# Substitutions in a nanobody against an ArsR family regulator

The starting design is a 119-residue nanobody with no reliably modelled position on its target, an ArsR family transcriptional regulator from Actinomycetes. All structures and outcomes here are computed, not measured.

Target: MVVDELPCEDEQTDLLFHALADATRRDIVRRVLVQEASVSALAAHYAMSFAAVQKHVAVLERAHLVVKQRRGREQIVHGHVDALRRAARLLAALEELWRGRADRMAAVLAELDPDGGTPPDAPAPPAAPDGVPA

Starting design: QVQLVESGGGLVQAGGSLRLSCAASGSISSNYAAGWYRQAPGKQRELVATITSRGIPDYADSVKGRFTISRDNAKNTVYLQMNSLKPEDTAVYYCRHVIQDGDNYYDYWGQGTQVTVSS

Structure prediction before any mutation:
Amino acid sequence: MVVDELPCEDEQTDLLFHALADATRRDIVRRVLVQEASVSALAAHYAMSFAAVQKHVAVLERAHLVVKQRRGREQIVHGHVDALRRAARLLAALEELWRGRADRMAAVLAELDPDGGTPPDAPAPPAAPDGVPA
Amino acid sequence: QVQLVESGGGLVQAGGSLRLSCAASGSISSNYAAGWYRQAPGKQRELVATITSRGIPDYADSVKGRFTISRDNAKNTVYLQMNSLKPEDTAVYYCRHVIQDGDNYYDYWGQGTQVTVSS
Repeated sequence: MVVDELPCEDEQTDLLFHALADATRRDIVRRVLVQEASVSALAAHYAMSFAAVQKHVAVLERAHLVVKQRRGREQIVHGHVDALRRAARLLAALEELWRGRADRMAAVLAELDPDGGTPPDAPAPPAAPDGVPA
Repeated sequence: QVQLVESGGGLVQAGGSLRLSCAASGSISSNYAAGWYRQAPGKQRELVATITSRGIPDYADSVKGRFTISRDNAKNTVYLQMNSLKPEDTAVYYCRHVIQDGDNYYDYWGQGTQVTVSS
């Protein structure tokens, strides 16, 4: 088993959501999905140091949200839709778990059985998550 | 060592025009992106316009349609044509070049030029 040599799916998921948890990085992704951009053009666009922008690009690259390619004397950043599709699938799966909990809750309530059992799969009340995925 | 020299600033009436220039000293690669930024007293520096090494411009919403960024690669000079100026455009304007040299990047700022738009 080579678990130490390959990132597990949880590690890739952590990298993906960490990369998206920053407004500048989300804006970079938006821009390069519309049109590729050199690292220097990205640095010029943001009122921050080149090193800071390069750090953001590196985080995005580790998450597979962008790819850098050398083109002559420049580094060109391309958006990578497959990582975004993976994020969308993960969020949809979480929403489906919530929907499934609501269905199981309705089934439990319909039985109204005083034998006092906690249903084997009765969910904890939700913490009323709000707009987190936005 | 590269120095950026801005010129073209000054006092102008509202509705008037100015053209800023940003010349880089010495011979440098044309593989640079450039931008104009401005800072009014007591405010943060904000982006005005950028232009890529291939000449693709981008603008802040507040200046779109009034300002035009352009570049002359033979002179290593970047221009900002500012039309229909408003008192709100009053600021110190700074030029910036981000120059690529292989795997290294260099970031240069000018010292700034004052633009004052009187009402």

Numbering is sequential along each chain, and substitutions are always in the binder.

## Round 1: S53->Q

What affinity change is expected from S53->Q in CDR2?

Prediction: A decrease. Neither version docks convincingly, so contacts cannot explain it. The start remains the running best.

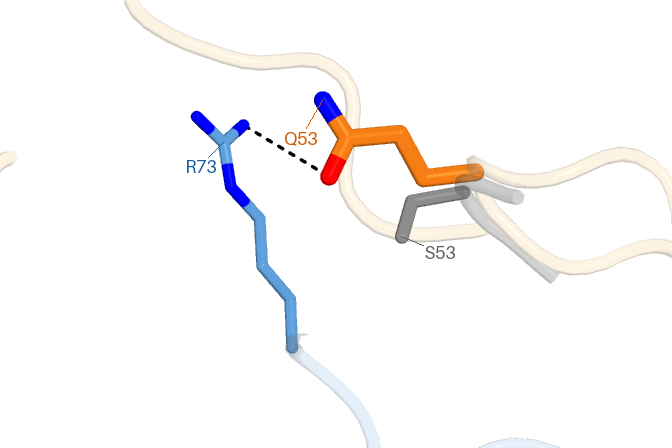
S53->Q near target R73, with the old binder laid onto the new pose (old side chain gray, new orange, target blue). Here and below, any dashes link polar atoms that lie close in one sampled model; the description keeps to bonds found in a majority of the models.

## Round 2: D58->Y + Y105->F

Does this pair hurt or help binding?

Prediction: It hurts. CDR2 loses a charge and CDR3 a hydroxyl, but placement stays too uncertain to show why that matters.

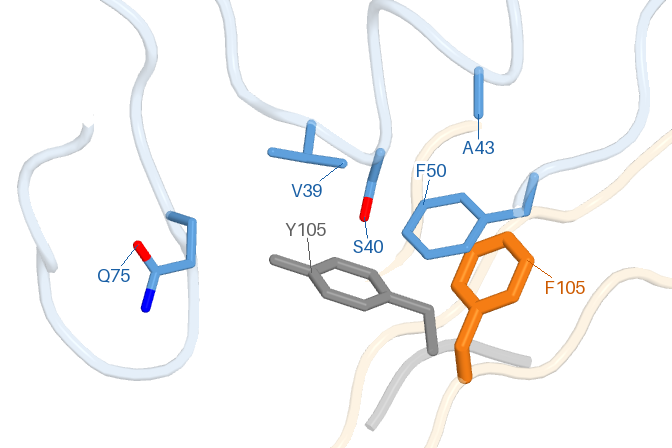
Y105->F with target V39, S40, A43, F50 and Q75.

## Round 3: Q100->E + Y105->H

Does this CDR3 variant bind more tightly or more loosely than the running best?

Prediction: Far more tightly, and a defined pose emerges. Binder E100 hydrogen-bonds to target S40 and the backbones of S40 and Q75, while lying against S40, F50 and E74. Binder H105 also meets target F50. Carboxylates are good partners for backbone NH groups, which may outweigh repulsion from nearby target E74. Neither substitution is tested alone, and both carry forward.

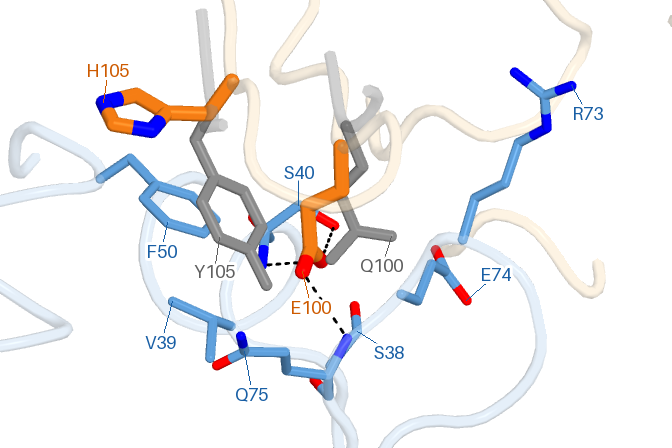
Q100->E + Y105->H with target S40, F50, E74 and Q75.

## Round 4: S53->Q

What affinity change is expected from S53->Q now?

Prediction: None to speak of. Serine hydrogen-bonds to target E74, whereas the longer glutamine rests against E74 and bonds to target S38 and S40. Binder S29 gains a hydrogen bond to target R73, and binder R54 a salt bridge to target E74. These additions bring no clear advantage, and S53 stays.

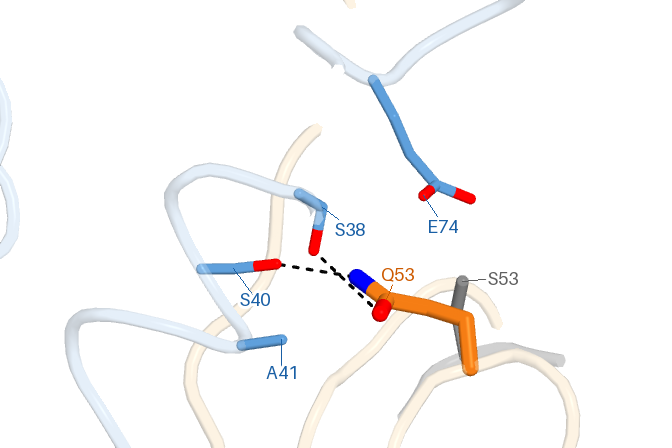
S53->Q with target S38, S40, A41 and E74.

## Round 5: R96->K + I99->V

Do these CDR3 substitutions hurt or help?

Prediction: They help, and both are kept. Arginine bonds to the target backbone at A43 and M48, lysine only at M48. Valine grazes target F50, where isoleucine has no steady contact. The benefit may be indirect: binder N31 gains hydrogen bonds to target R73 and E74, and binder V98 settles against target F50, although binder D58 loses its bond to target H45.

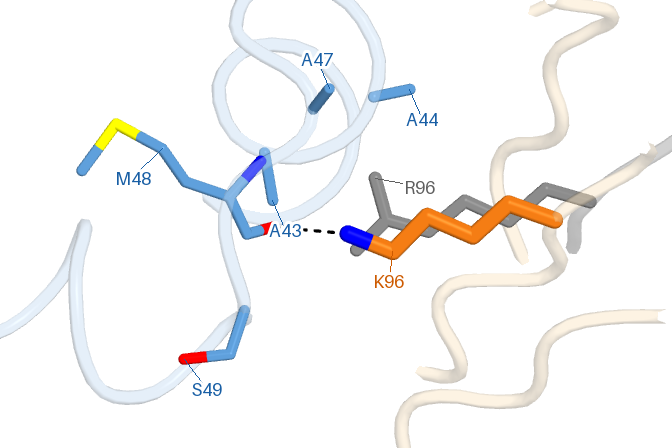
R96->K with target A43, A47 and M48.

## Round 6: K96->V

Is binding tighter or looser with K96->V?

Prediction: Far looser, with no dependable pose. Valine's short, nonpolar side chain cannot replace lysine's hydrogen bond to the target's M48 backbone. Since arginine also makes that bond, the position seems to need a long, positively charged donor.

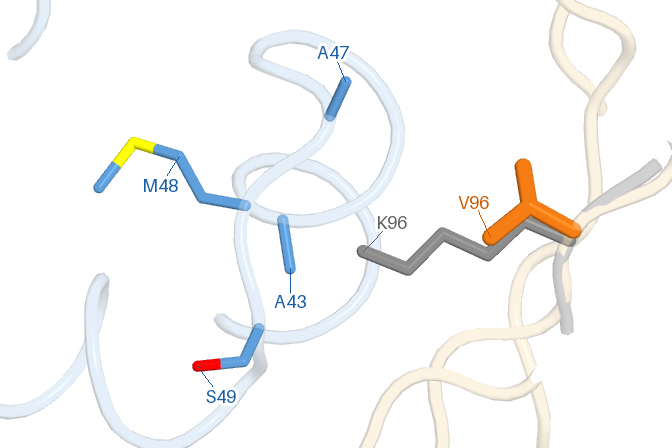
K96->V laid onto the earlier pose, with target A43, A47, M48 and S49.

## Round 7: D58->N + G102->S

How is affinity expected to change with this pair?

Prediction: It falls sharply, and placement becomes uncertain. Binder D58 only brushes target H45 beforehand, while G102 in CDR3 bonds backbone to backbone with target R73. That bond may need a loop shape that glycine allows, though the substitutions are not separated.

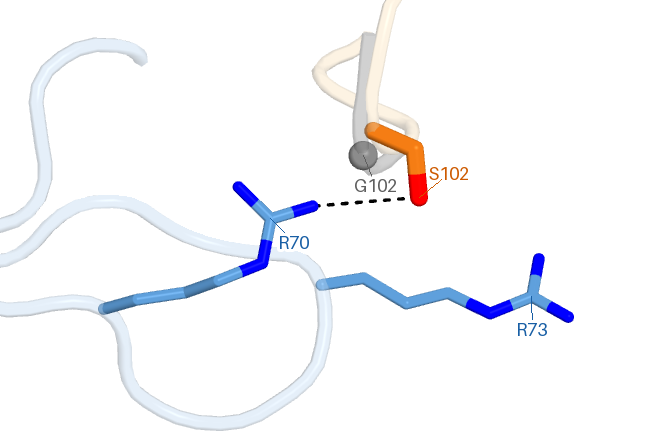
G102->S with target R70 and R73.

## Round 8: T50->H + V99->P

Does this combination hurt or help?

Prediction: It hurts badly, leaving no clear pose. T50 in CDR2 sits against target A44, where histidine may be too bulky. Binder V99 hardly contacts target F50, but proline could distort CDR3 beside binder E100.

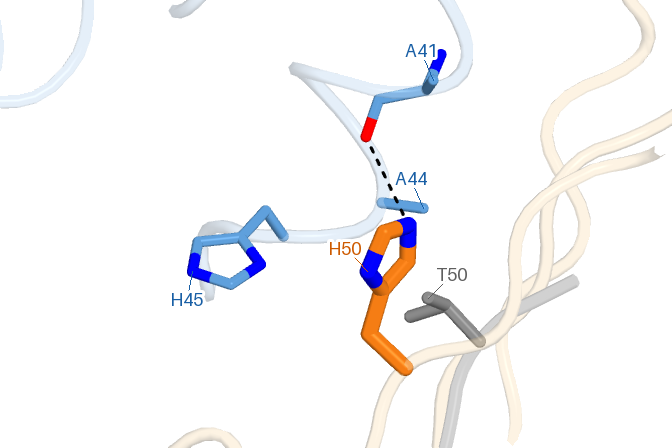
T50->H with target A41, A44 and H45.

## Round 9: E100->I + D101->F

Would this CDR3 variant bind more tightly or more loosely?

Prediction: Much more loosely, without convincing docking. Hydrophobic side chains can reproduce neither E100's hydrogen bonds to target S40 and Q75 nor D101's salt bridge to target R73, which probably explains the loss.

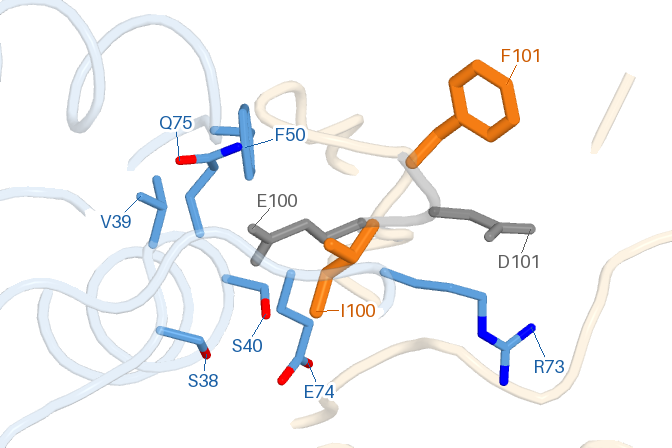
E100->I + D101->F laid onto the earlier pose, with target S40, F50, R73 and Q75.

## Round 10: S53->Q

What affinity change is expected from S53->Q in the present running best?

Prediction: Essentially none. Glutamine trades serine's hydrogen bond to target E74 for one to target S40, still touching E74. Binder E100 no longer lies close to that like charge. The changes appear to balance, and S53 remains.

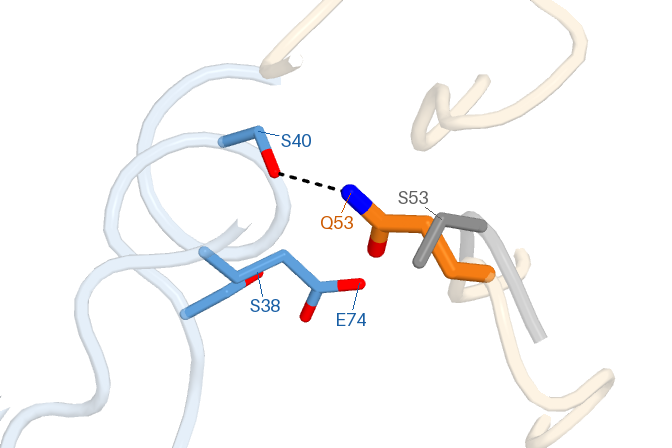
S53->Q with target S38, S40 and E74.

## Round 11: K96->R + E100->D

Do these charge-preserving substitutions hurt or help?

Prediction: They hurt greatly, and the pose becomes unreliable. Arginine, like lysine, bonds to the target's M48 backbone in an earlier design, so suspicion falls on aspartate. It may be too short to reach target S40 and Q75, though it is not tested alone.

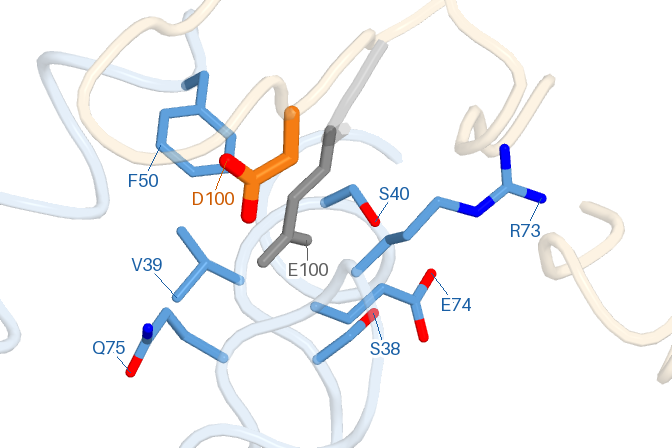
E100->D laid onto the earlier pose, with target S40, F50, E74 and Q75.

## Round 12: H105->E + D107->N

Is binding tighter or looser with this CDR3 pair?

Prediction: Far looser, with no settled placement. Beforehand, binder H105 lies against target F50, while binder D107 touches target S49 and bonds to the F50 backbone. Glutamate probably suits an aromatic neighbour poorly, and asparagine is a weaker acceptor than aspartate. Either could be responsible.

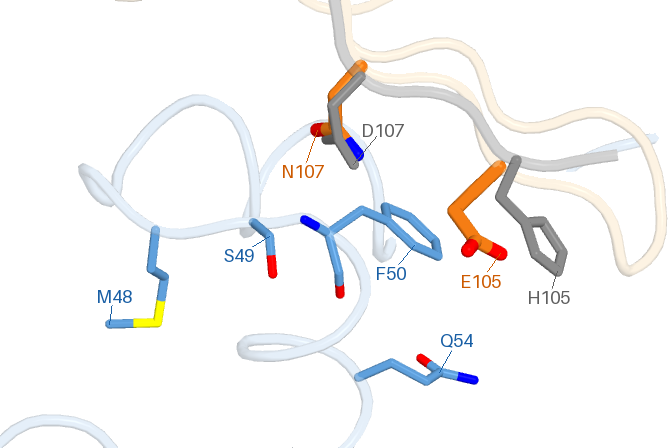
H105->E + D107->N with target M48, S49, F50 and Q54.

## Round 13: G35->S

What affinity change is expected from G35->S in CDR1?

Prediction: An increase, and S35 is kept. Glycine makes no lasting contact, whereas serine nestles against target A44 and hydrogen-bonds to its backbone. The binder's framework Y37 also gains bonds to the backbones of target H45 and Y46, and packing against Y46. A small hydroxyl side chain plausibly suits this helix end, where carbonyls are often available.

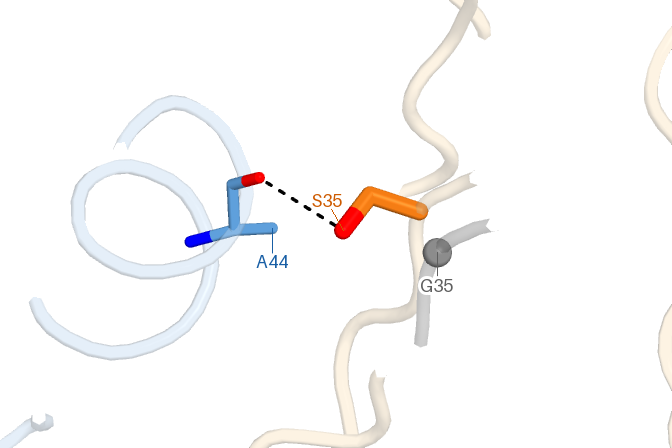
G35->S with target A44.

## Round 14: N31->Q + D107->S

Do these substitutions hurt or help?

Prediction: They hurt severely, and docking becomes doubtful. N31 in CDR1 touches and hydrogen-bonds to target R73 and E74, a fit the longer glutamine may upset. Serine may fall short of binder D107's contacts with target S49 and F50.

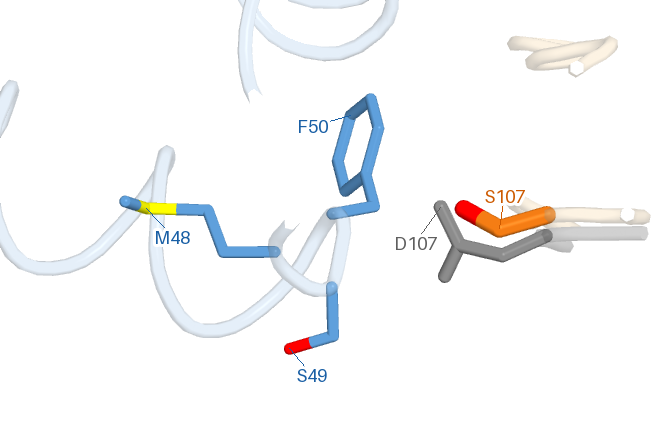
D107->S with target M48, S49 and F50.

## Round 15: R54->K + D101->Y

Does this variant hold the target more tightly or more loosely?

Prediction: Far more loosely. Lysine keeps the charge in CDR2 but loses arginine's salt bridge to target E74. Tyrosine leans on target R73, which aspartate now only skims, and binder H105 gains contact with target A51. However, binder N31 loses its packing against target R73 and its bond to E74. The losses apparently outweigh the added packing.

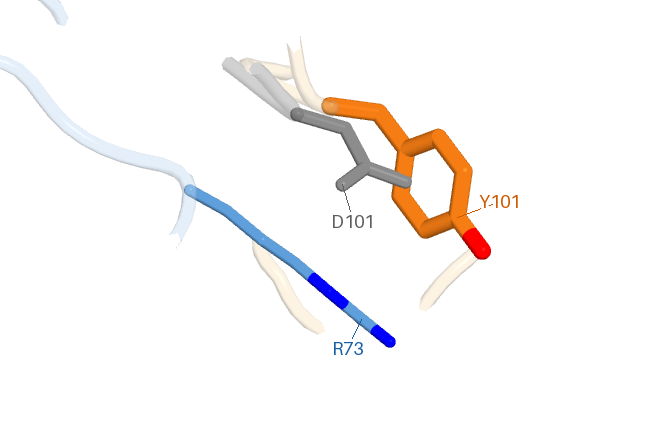
D101->Y with target R73.

## Round 16: R54->Y + D58->S

What affinity change is expected from this CDR2 pair?

Prediction: A large decrease. Tyrosine replaces the salt bridge to target E74 with a hydrogen bond. Binder D58 by now forms a salt bridge with target R31 and bonds to H45, and serine scarcely reaches either. Binder N31 again loses the same contacts. Removing these charge pairs is a likely cause.

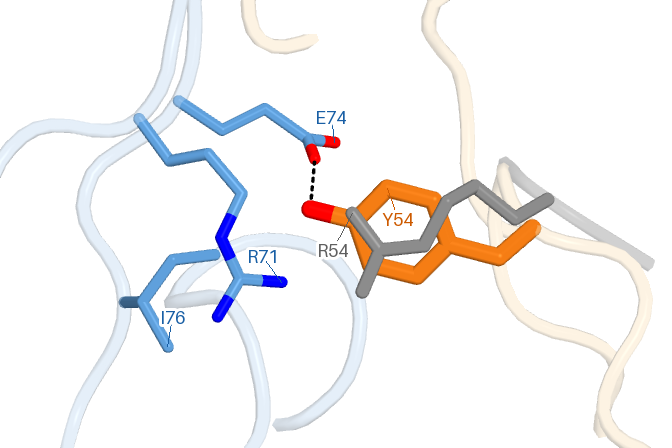
R54->Y with target R71, E74 and I76.

## The overall best

The round 13 design, carrying G35->S + R96->K + I99->V + Q100->E + Y105->H, has a confidently modelled interface and is predicted to bind far better than the start.

Final design: QVQLVESGGGLVQAGGSLRLSCAASGSISSNYAASWYRQAPGKQRELVATITSRGIPDYADSVKGRFTISRDNAKNTVYLQMNSLKPEDTAVYYCKHVVEDGDNHYDYWGQGTQVTVSS

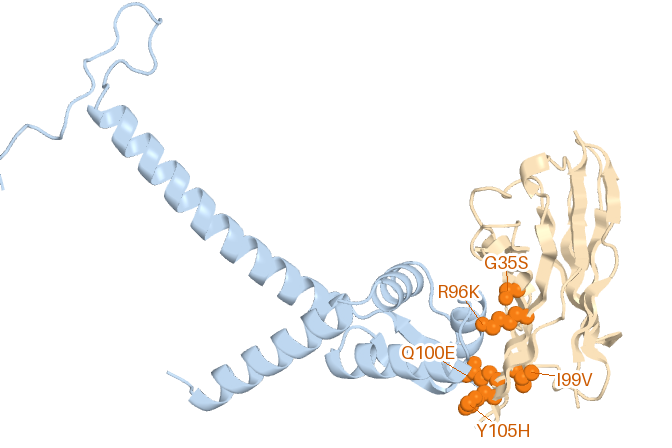
The final complex, with the target pale blue, the binder pale orange and substituted side chains as orange spheres.

## What this target wants

The predictions favor side chains that hydrogen-bond to the target's backbone: glutamate at binder position 100 for target S40 and Q75, a long positive donor at 96 for A43, Y46 and M48, aspartate at 107 for F50, and serine at 35 with tyrosine at 37 for A44 through A47. Binder V98 and H105 supply packing around target F50.

Around that core, they favor keeping binder N31 and R54 against target E74, binder D58 against target R31 and H45, and glycine at 102 beside target R73. Binder position 53 accepts serine or glutamine.

They disfavor hydrophobic replacements at the polar anchors and, on the evidence of paired substitutions only, bulk at 50 or proline at 99. Even charge-preserving swaps deserve caution, because reach and geometry appear to matter alongside charge.